Reading the interface between a minibinder and CrmE

The target, the TNF-receptor-like protein CrmE from Oryzopoxvirus: MYKYSNYILYLLILVTVARSSDSKCGVSEYYNKEHDICCRLCPAGSYAEQLCTKDNDTVCNQCPPNTFLSIPNYISSCLSCRGKCINDHVEDKPCTATSNRICKCKENKTCVLKTYDNSCRVCI

The starting design, a helical minibinder of 94 residues: QNILRIIRRFAREFVKASGGNSLMALILRQAFSQFEDKFRESDDDNIEEALNELRKMMKFMSQFAKFSFSEKQQEILPSFKELFEMFKELFKKQ

Folding the sequences together gives this model.
Amino acid sequence: MYKYSNYILYLLILVTVARSSDSKCGVSEYYNKEHDICCRLCPAGSYAEQLCTKDNDTVCNQCPPNTFLSIPNYISSCLSCRGKCINDHVEDKPCTATSNRICKCKENKTCVLKTYDNSCRVCI
Amino acid sequence: QNILRIIRRFAREFVKASGGNSLMALILRQAFSQFEDKFRESDDDNIEEALNELRKMMKFMSQFAKFSFSEKQQEILPSFKELFEMFKELFKKQ
Repeated sequence: MYKYSNYILYLLILVTVARSSDSKCGVSEYYNKEHDICCRLCPAGSYAEQLCTKDNDTVCNQCPPNTFLSIPNYISSCLSCRGKCINDHVEDKPCTATSNRICKCKENKTCVLKTYDNSCRVCI
Repeated sequence: QNILRIIRRFAREFVKASGGNSLMALILRQAFSQFEDKFRESDDDNIEEALNELRKMMKFMSQFAKFSFSEKQQEILPSFKELFEMFKELFKKQ
């Protein structure tokens, strides 16, 4: 076993047993522990430019082109969409602010490896 | 490859340590998928794109740790810059 991989995994086990705090907020909220308050999540397709404060709500902005977030969130940037579908791949679903690009195989090709969200990685 | 398995396991355990946050799980799964794509496309001359995606994944983990982990939990982990360097060393050994 590699020294660093065992060390890192051991640390994560210790973090788990140190027990995180329970959720203090509702389904559509996040806890901002700096201010000890619950705050509104940004809607899908947007990101948190500024987190909430005691005086101001979360500041949300639209995901830039070629980025997305598919669920309500409080993260500071959107995820990059999957690259263009090339070679034996064609686009099945486009990149939008709320959804990632999905690739499928060209006609007469078979997908043998998929991503977690059903985009095809390998066509043969 | 062993490196993909190690990093995938690290991401999975990170989500467990946070209490199974569904938002974190989805975000990290996507970030790992982007890393996996670039890693599988890389060769000896083109590993930098994969390393860039790994760095992005580590940055998301850092943000999640600030809001999901207690101060005790954060003290146990090395910085995410240090973690990135540790994973980068795994590439050299693979």

The site has a hydrophobic helix near the target's N-terminus (I8, L11, L12, V15), a loop-rich patch (I71, Y74, I75, L79), and a more polar corner (R82, Y116, R121). Every structure and binding effect here is computed, not measured. Mutations always refer to the binder, and each mutant is built on and compared with the running best, initially the starting design.

Binder D37, in helix 2, forms a salt bridge with target R121. What does the longer acid in D37E do?

Prediction: The mutant ranks about the same and is not kept. E37 pairs with target R82 instead, apparently trading one salt bridge for a comparable one.

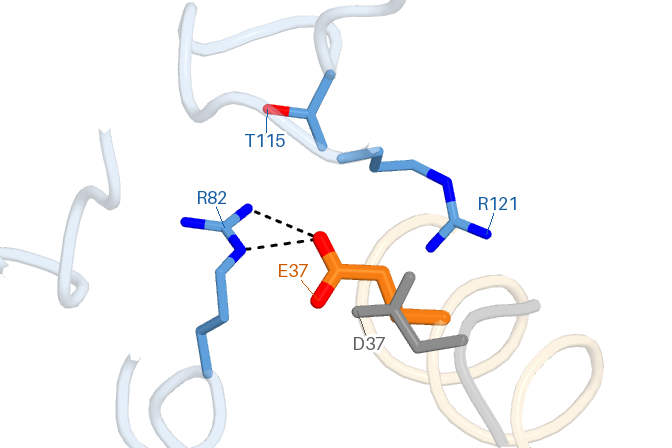
D37E near target R82, T115 and R121, with the old side chain gray, the new one orange and the target's residues blue. In every panel, a dashed line is a polar contact in that particular model; the description keeps to bonds found in a majority of the models.

Binder L77, in a loop, touches target L12 and V15, while L83 in helix 5 touches target I8. How does L77I/L83F fare?

Prediction: It ranks far worse, with no reliable binding pose. Both residues stay hydrophobic, so shape may matter here, though either mutation could be responsible.

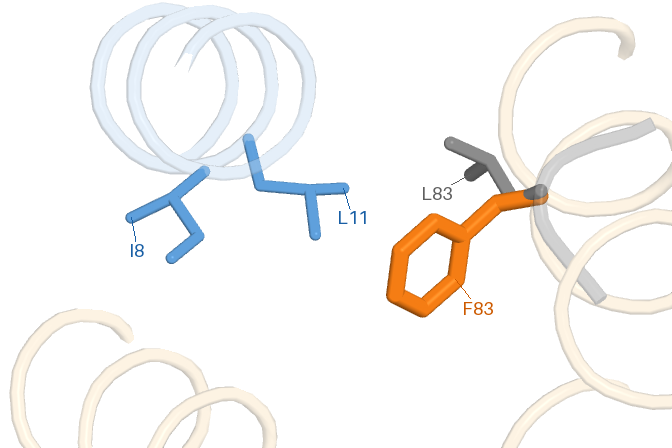
L83F beside target I8 and L11.

Binder F60, in helix 3, rests against target I75 and L79. What happens with the small, polar side chain of F60T?

Prediction: The modelled interface improves, and this becomes the running best. T60 still touches target I75, and binder Q34 and Q73 gain contacts with target S80 and R19, respectively. Removing the ring may let the surrounding surfaces settle together.

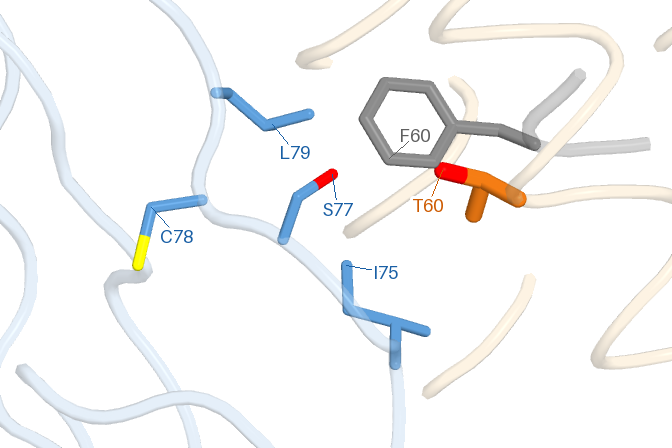
F60T with target I75, S77, C78 and L79.

Binder E36, in helix 2, lies against target R121 and forms a salt bridge with it. What follows from E36M?

Prediction: The mutant is a far poorer predicted binder, without a dependable pose. Methionine offers length but no charge, suggesting that the ion pair is what counts.

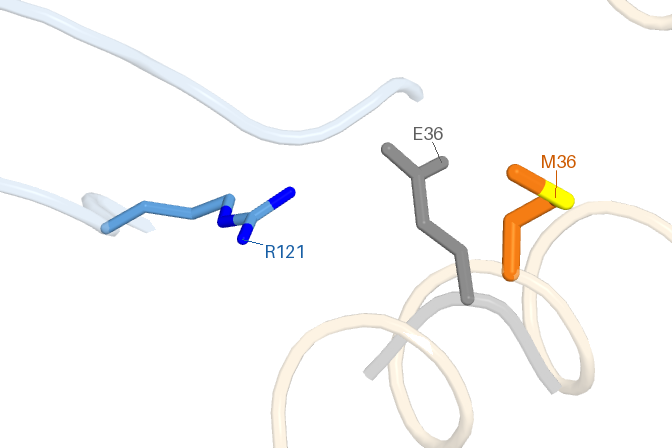
E36M next to target R121.

In the running best, binder D37 pairs with both target R82 and R121, and F67 in helix 3 touches target N32, L51 and Y74. How does D37E/F67V compare?

Prediction: Predicted binding is weaker. E37 pairs only with R82, V67 touches target Y30 and Y74, and binder E36 stops packing against R121. Loosening the hold on R121 could explain this, but the mutations' effects are not separated.

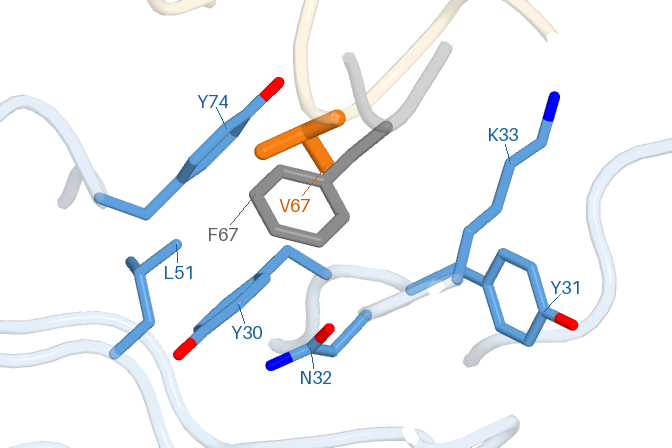
F67V among target Y30, K33, L51 and Y74.

Binder F10, in helix 1, sits against target I8 and L12. What does F10N do to the complex?

Prediction: It ranks far worse, and the model finds no convincing placement. A small polar amide is probably a poor substitute for a ring covering these hydrophobic side chains.

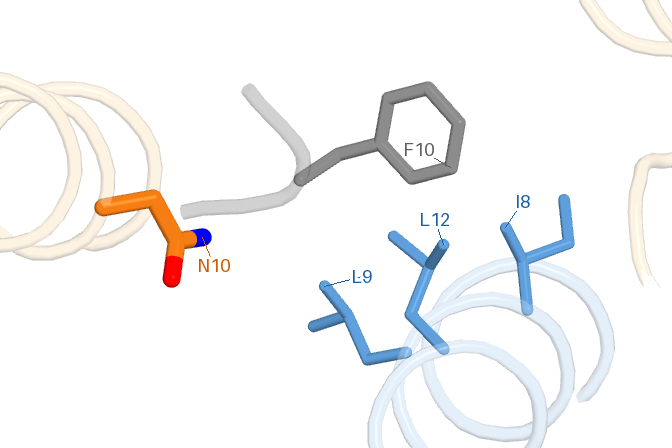
F10N with target I8, L9 and L12.

Binder R29, in helix 2, leans on target Y116. How does the hydrophobic replacement R29L do?

Prediction: The modelled interface deteriorates. L29 still touches Y116, but the pose shifts and binder helix 1 loses contacts with target S5, I8 and L9. Arginine's reach or charge may suit the tyrosine better, though the local contacts do not explain the distant losses.

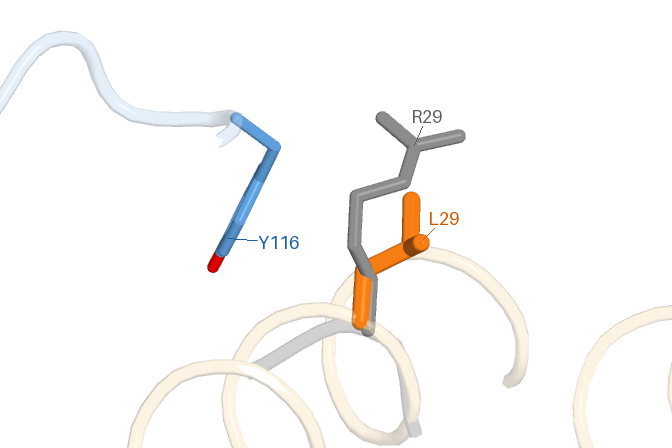
R29L beside target Y116.

Binder E13, in helix 1, touches target L12, and E53 in helix 3 hydrogen-bonds to target S80. What comes of E13Q/E53V?

Prediction: This is a much poorer predicted binder, with no trustworthy pose. Valine cannot make the side-chain hydrogen bond, and both mutations remove negative charge, so the cause is unresolved.

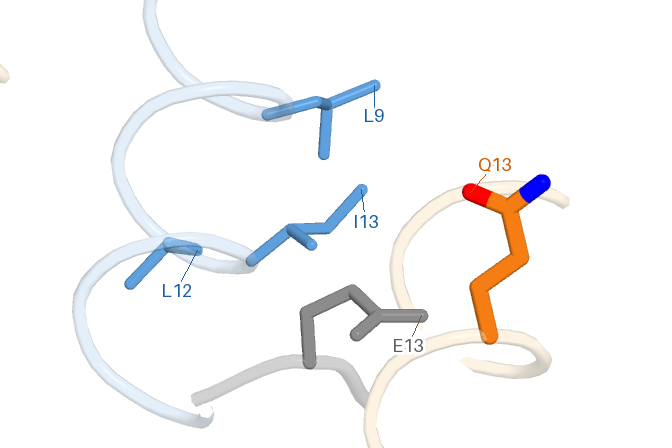
E13Q near target L9, L12 and I13.

Binder F10 covers target I8 and L12, and R29 meets target Y116. What happens when they change together in F10N/R29Y?

Prediction: The mutant ranks far worse and has no credible pose. F10N alone did the same, so this shows only that Y29 does not rescue it.

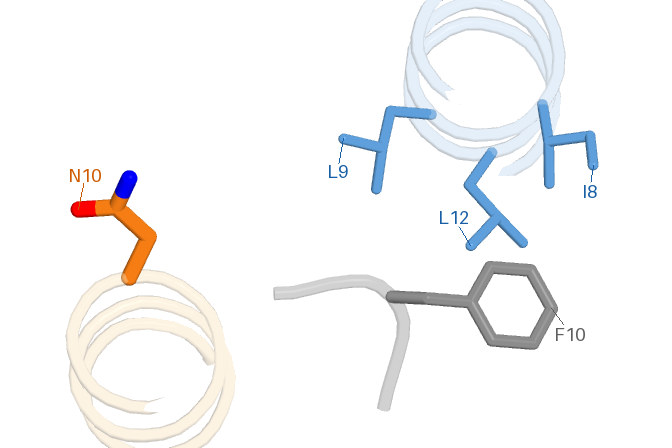
F10N alongside target I8, L9 and L12.

Binder A17, in helix 1, touches target V15 and T16, while loop residue G19 grazes target R19. What does the added bulk of A17I/G19Q bring?

Prediction: Predicted binding is weaker. I17 touches target L14 and V15, Q19 finds no lasting partner, and helix 1 loses target S5, I8 and L9 as the pose moves. Crowding at 17 or lost glycine flexibility could be responsible.

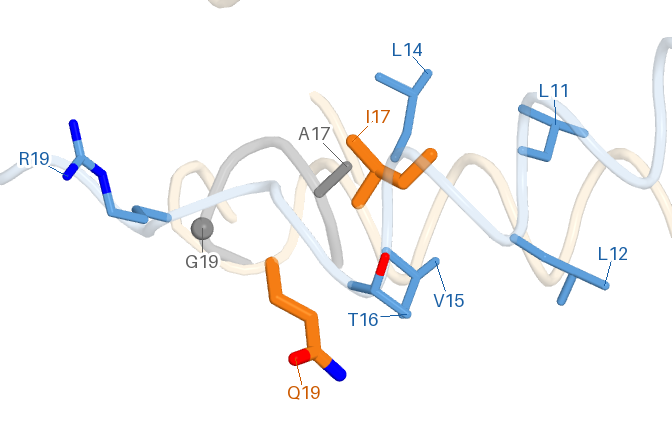
A17I/G19Q with target L14, V15, T16 and R19.

Binder Q30, in helix 2, touches target F68, L79 and Y116 and hydrogen-bonds to target S70. Binder L90, in helix 5, only brushes target M1. How does Q30E/L90E rank?

Prediction: It ranks far worse, leaving the pose uncertain. A charge among Q30's largely hydrophobic neighbours may be costly, although L90E could also disturb the binder's fold.

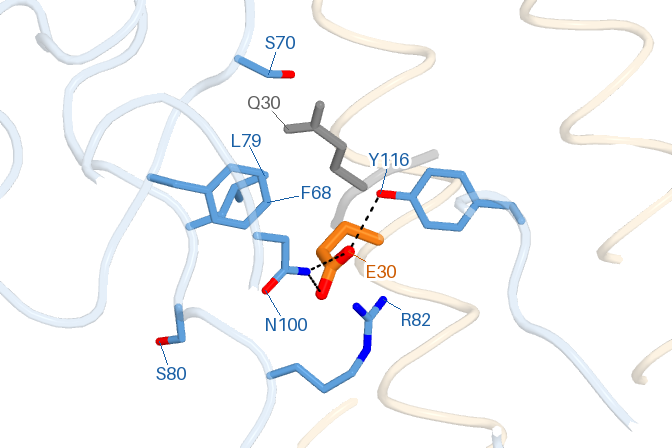
Q30E among target F68, S70, L79 and Y116.

Binder K59, in helix 3, makes only glancing contact with target S76. What is the effect of K59Y?

Prediction: Predicted binding is much weaker, and no reliable pose emerges. The lysine's slight contact does not explain so large a loss.

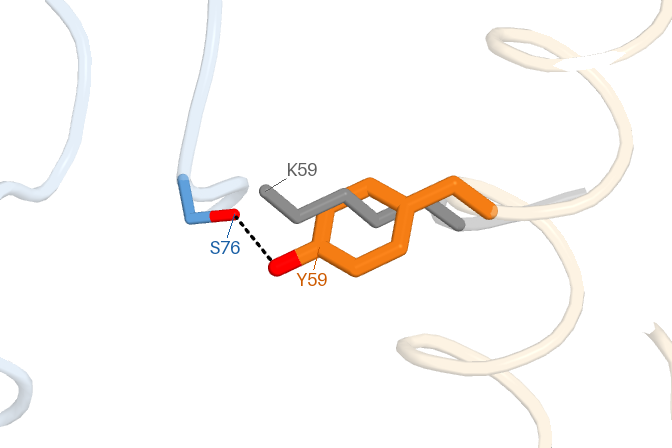
K59Y near target S76.

Binder A17 faces target V15 and T16, and K66 in helix 3 skims target K33 and E34. What results from A17V/K66M?

Prediction: The mutant ranks far worse, with no well-defined placement. Both mutants with a branched residue at 17 lose ground, hinting at limited room, but each carries a second mutation.

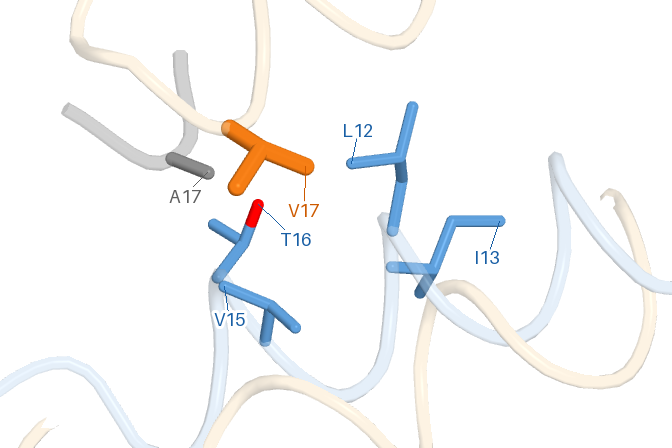
A17V with target L12, I13, V15 and T16.

In helix 2, binder L26 touches target I71 and S33 touches target Y116. Where does the more polar L26T/S33D land?

Prediction: It is a better predicted binder and becomes the running best. T26 retains I71. D33 touches target T115 and Y116, hydrogen-bonds to the Y116 backbone and forms a salt bridge with target R121. These bonds plausibly outweigh repulsion from nearby target D117, though T26 may contribute, and the pose also shifts along the target's helix.

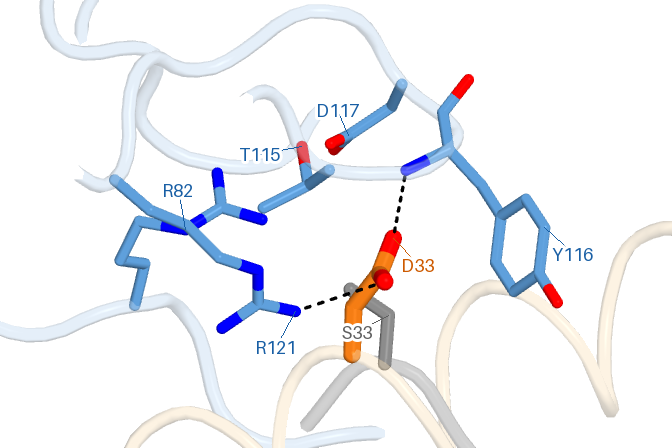
S33D with target R82, T115, Y116, D117 and R121.

Binder F67 touches target N32, L51 and Y74, and F80 in helix 5 just reaches target Y10. What does F67Y/F80L do?

Prediction: The modelled interface deteriorates. Y67 keeps L51 and Y74 but loses N32, L80 has no persistent target contact, and the pose moves. The added hydroxyl may fit poorly, or the smaller L80 may alter the binder's own packing.

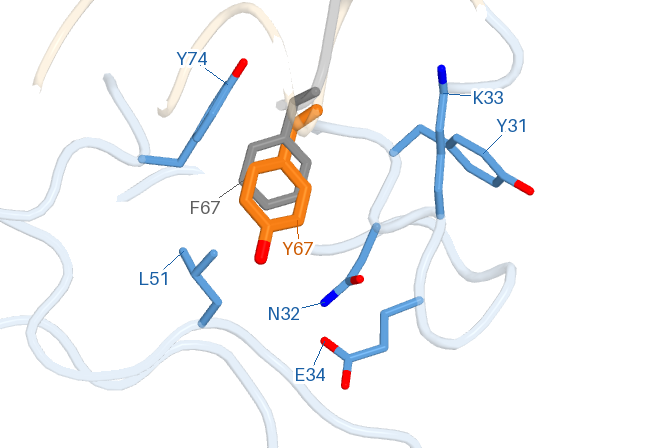
F67Y near target N32, K33, L51 and Y74.

Binder L23, in helix 2, lies against target I71, N73 and Y74, while F67 also meets Y74, along with target N32 and L51. How does L23M/F67V fare?

Prediction: The mutant ranks better and becomes the running best. M23 keeps leucine's partners, V67 touches only Y74, and binder I27 gains contacts with target I71 and L79. Flexible methionine and compact valine may let helix 2 sit closer. F67V was also in a poorer mutant, so it cannot be credited alone.

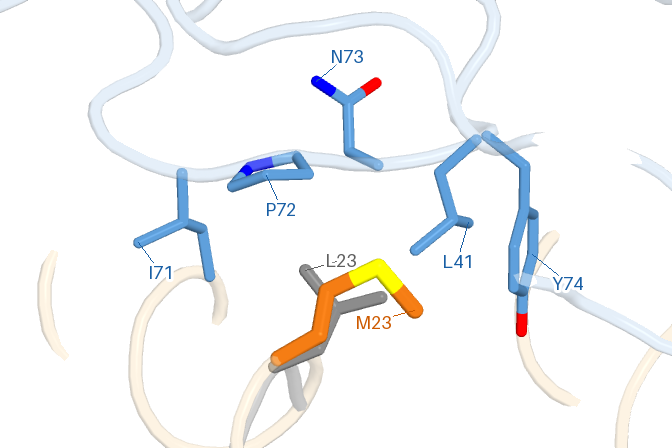
L23M with target L41, I71, P72, N73 and Y74.

The best design overall carries L23M/L26T/S33D/F60T/F67V and ranks far better than the start, with a confidently modelled interface: QNILRIIRRFAREFVKASGGNSMMATILRQAFDQFEDKFRESDDDNIEEALNELRKMMKTMSQFAKVSFSEKQQEILPSFKELFEMFKELFKKQ

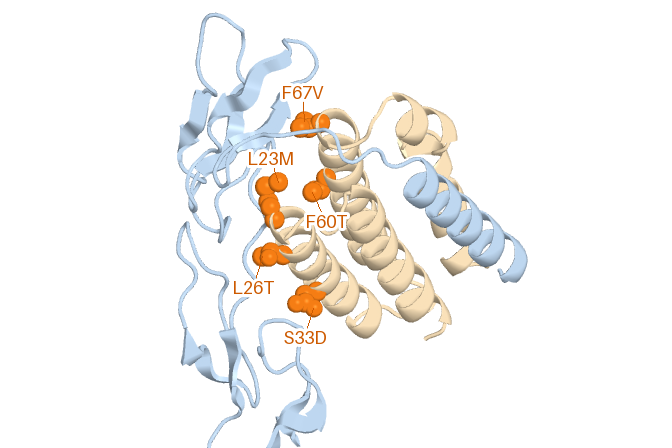
The whole final complex, with the target pale blue, the binder pale orange and side chains that differ from the start as orange spheres.

What does CrmE want from a binder? Along its N-terminal helix, the predictions favor hydrophobic cover: binder F10 on target I8 and L12, with A17, I76 and L77 around target V15. At the central patch, they favor binder M23 and I27 against target I71, and F64 and V67 against target Y74, with threonine sufficing at 26 and preferred to phenylalanine at 60. At the polar corner, they favor acidic binder D33, E36 and D37 around target R121, R29 on target Y116, and neutral Q30 bonding to target S70.

The clearest mutations to avoid in the predictions are F10N, E36M, K59Y and, less severely, R29L. Branching at binder position 17, a charge at 30 and reshaping 77 or 83 also look unfavorable, but that evidence comes only from paired mutations.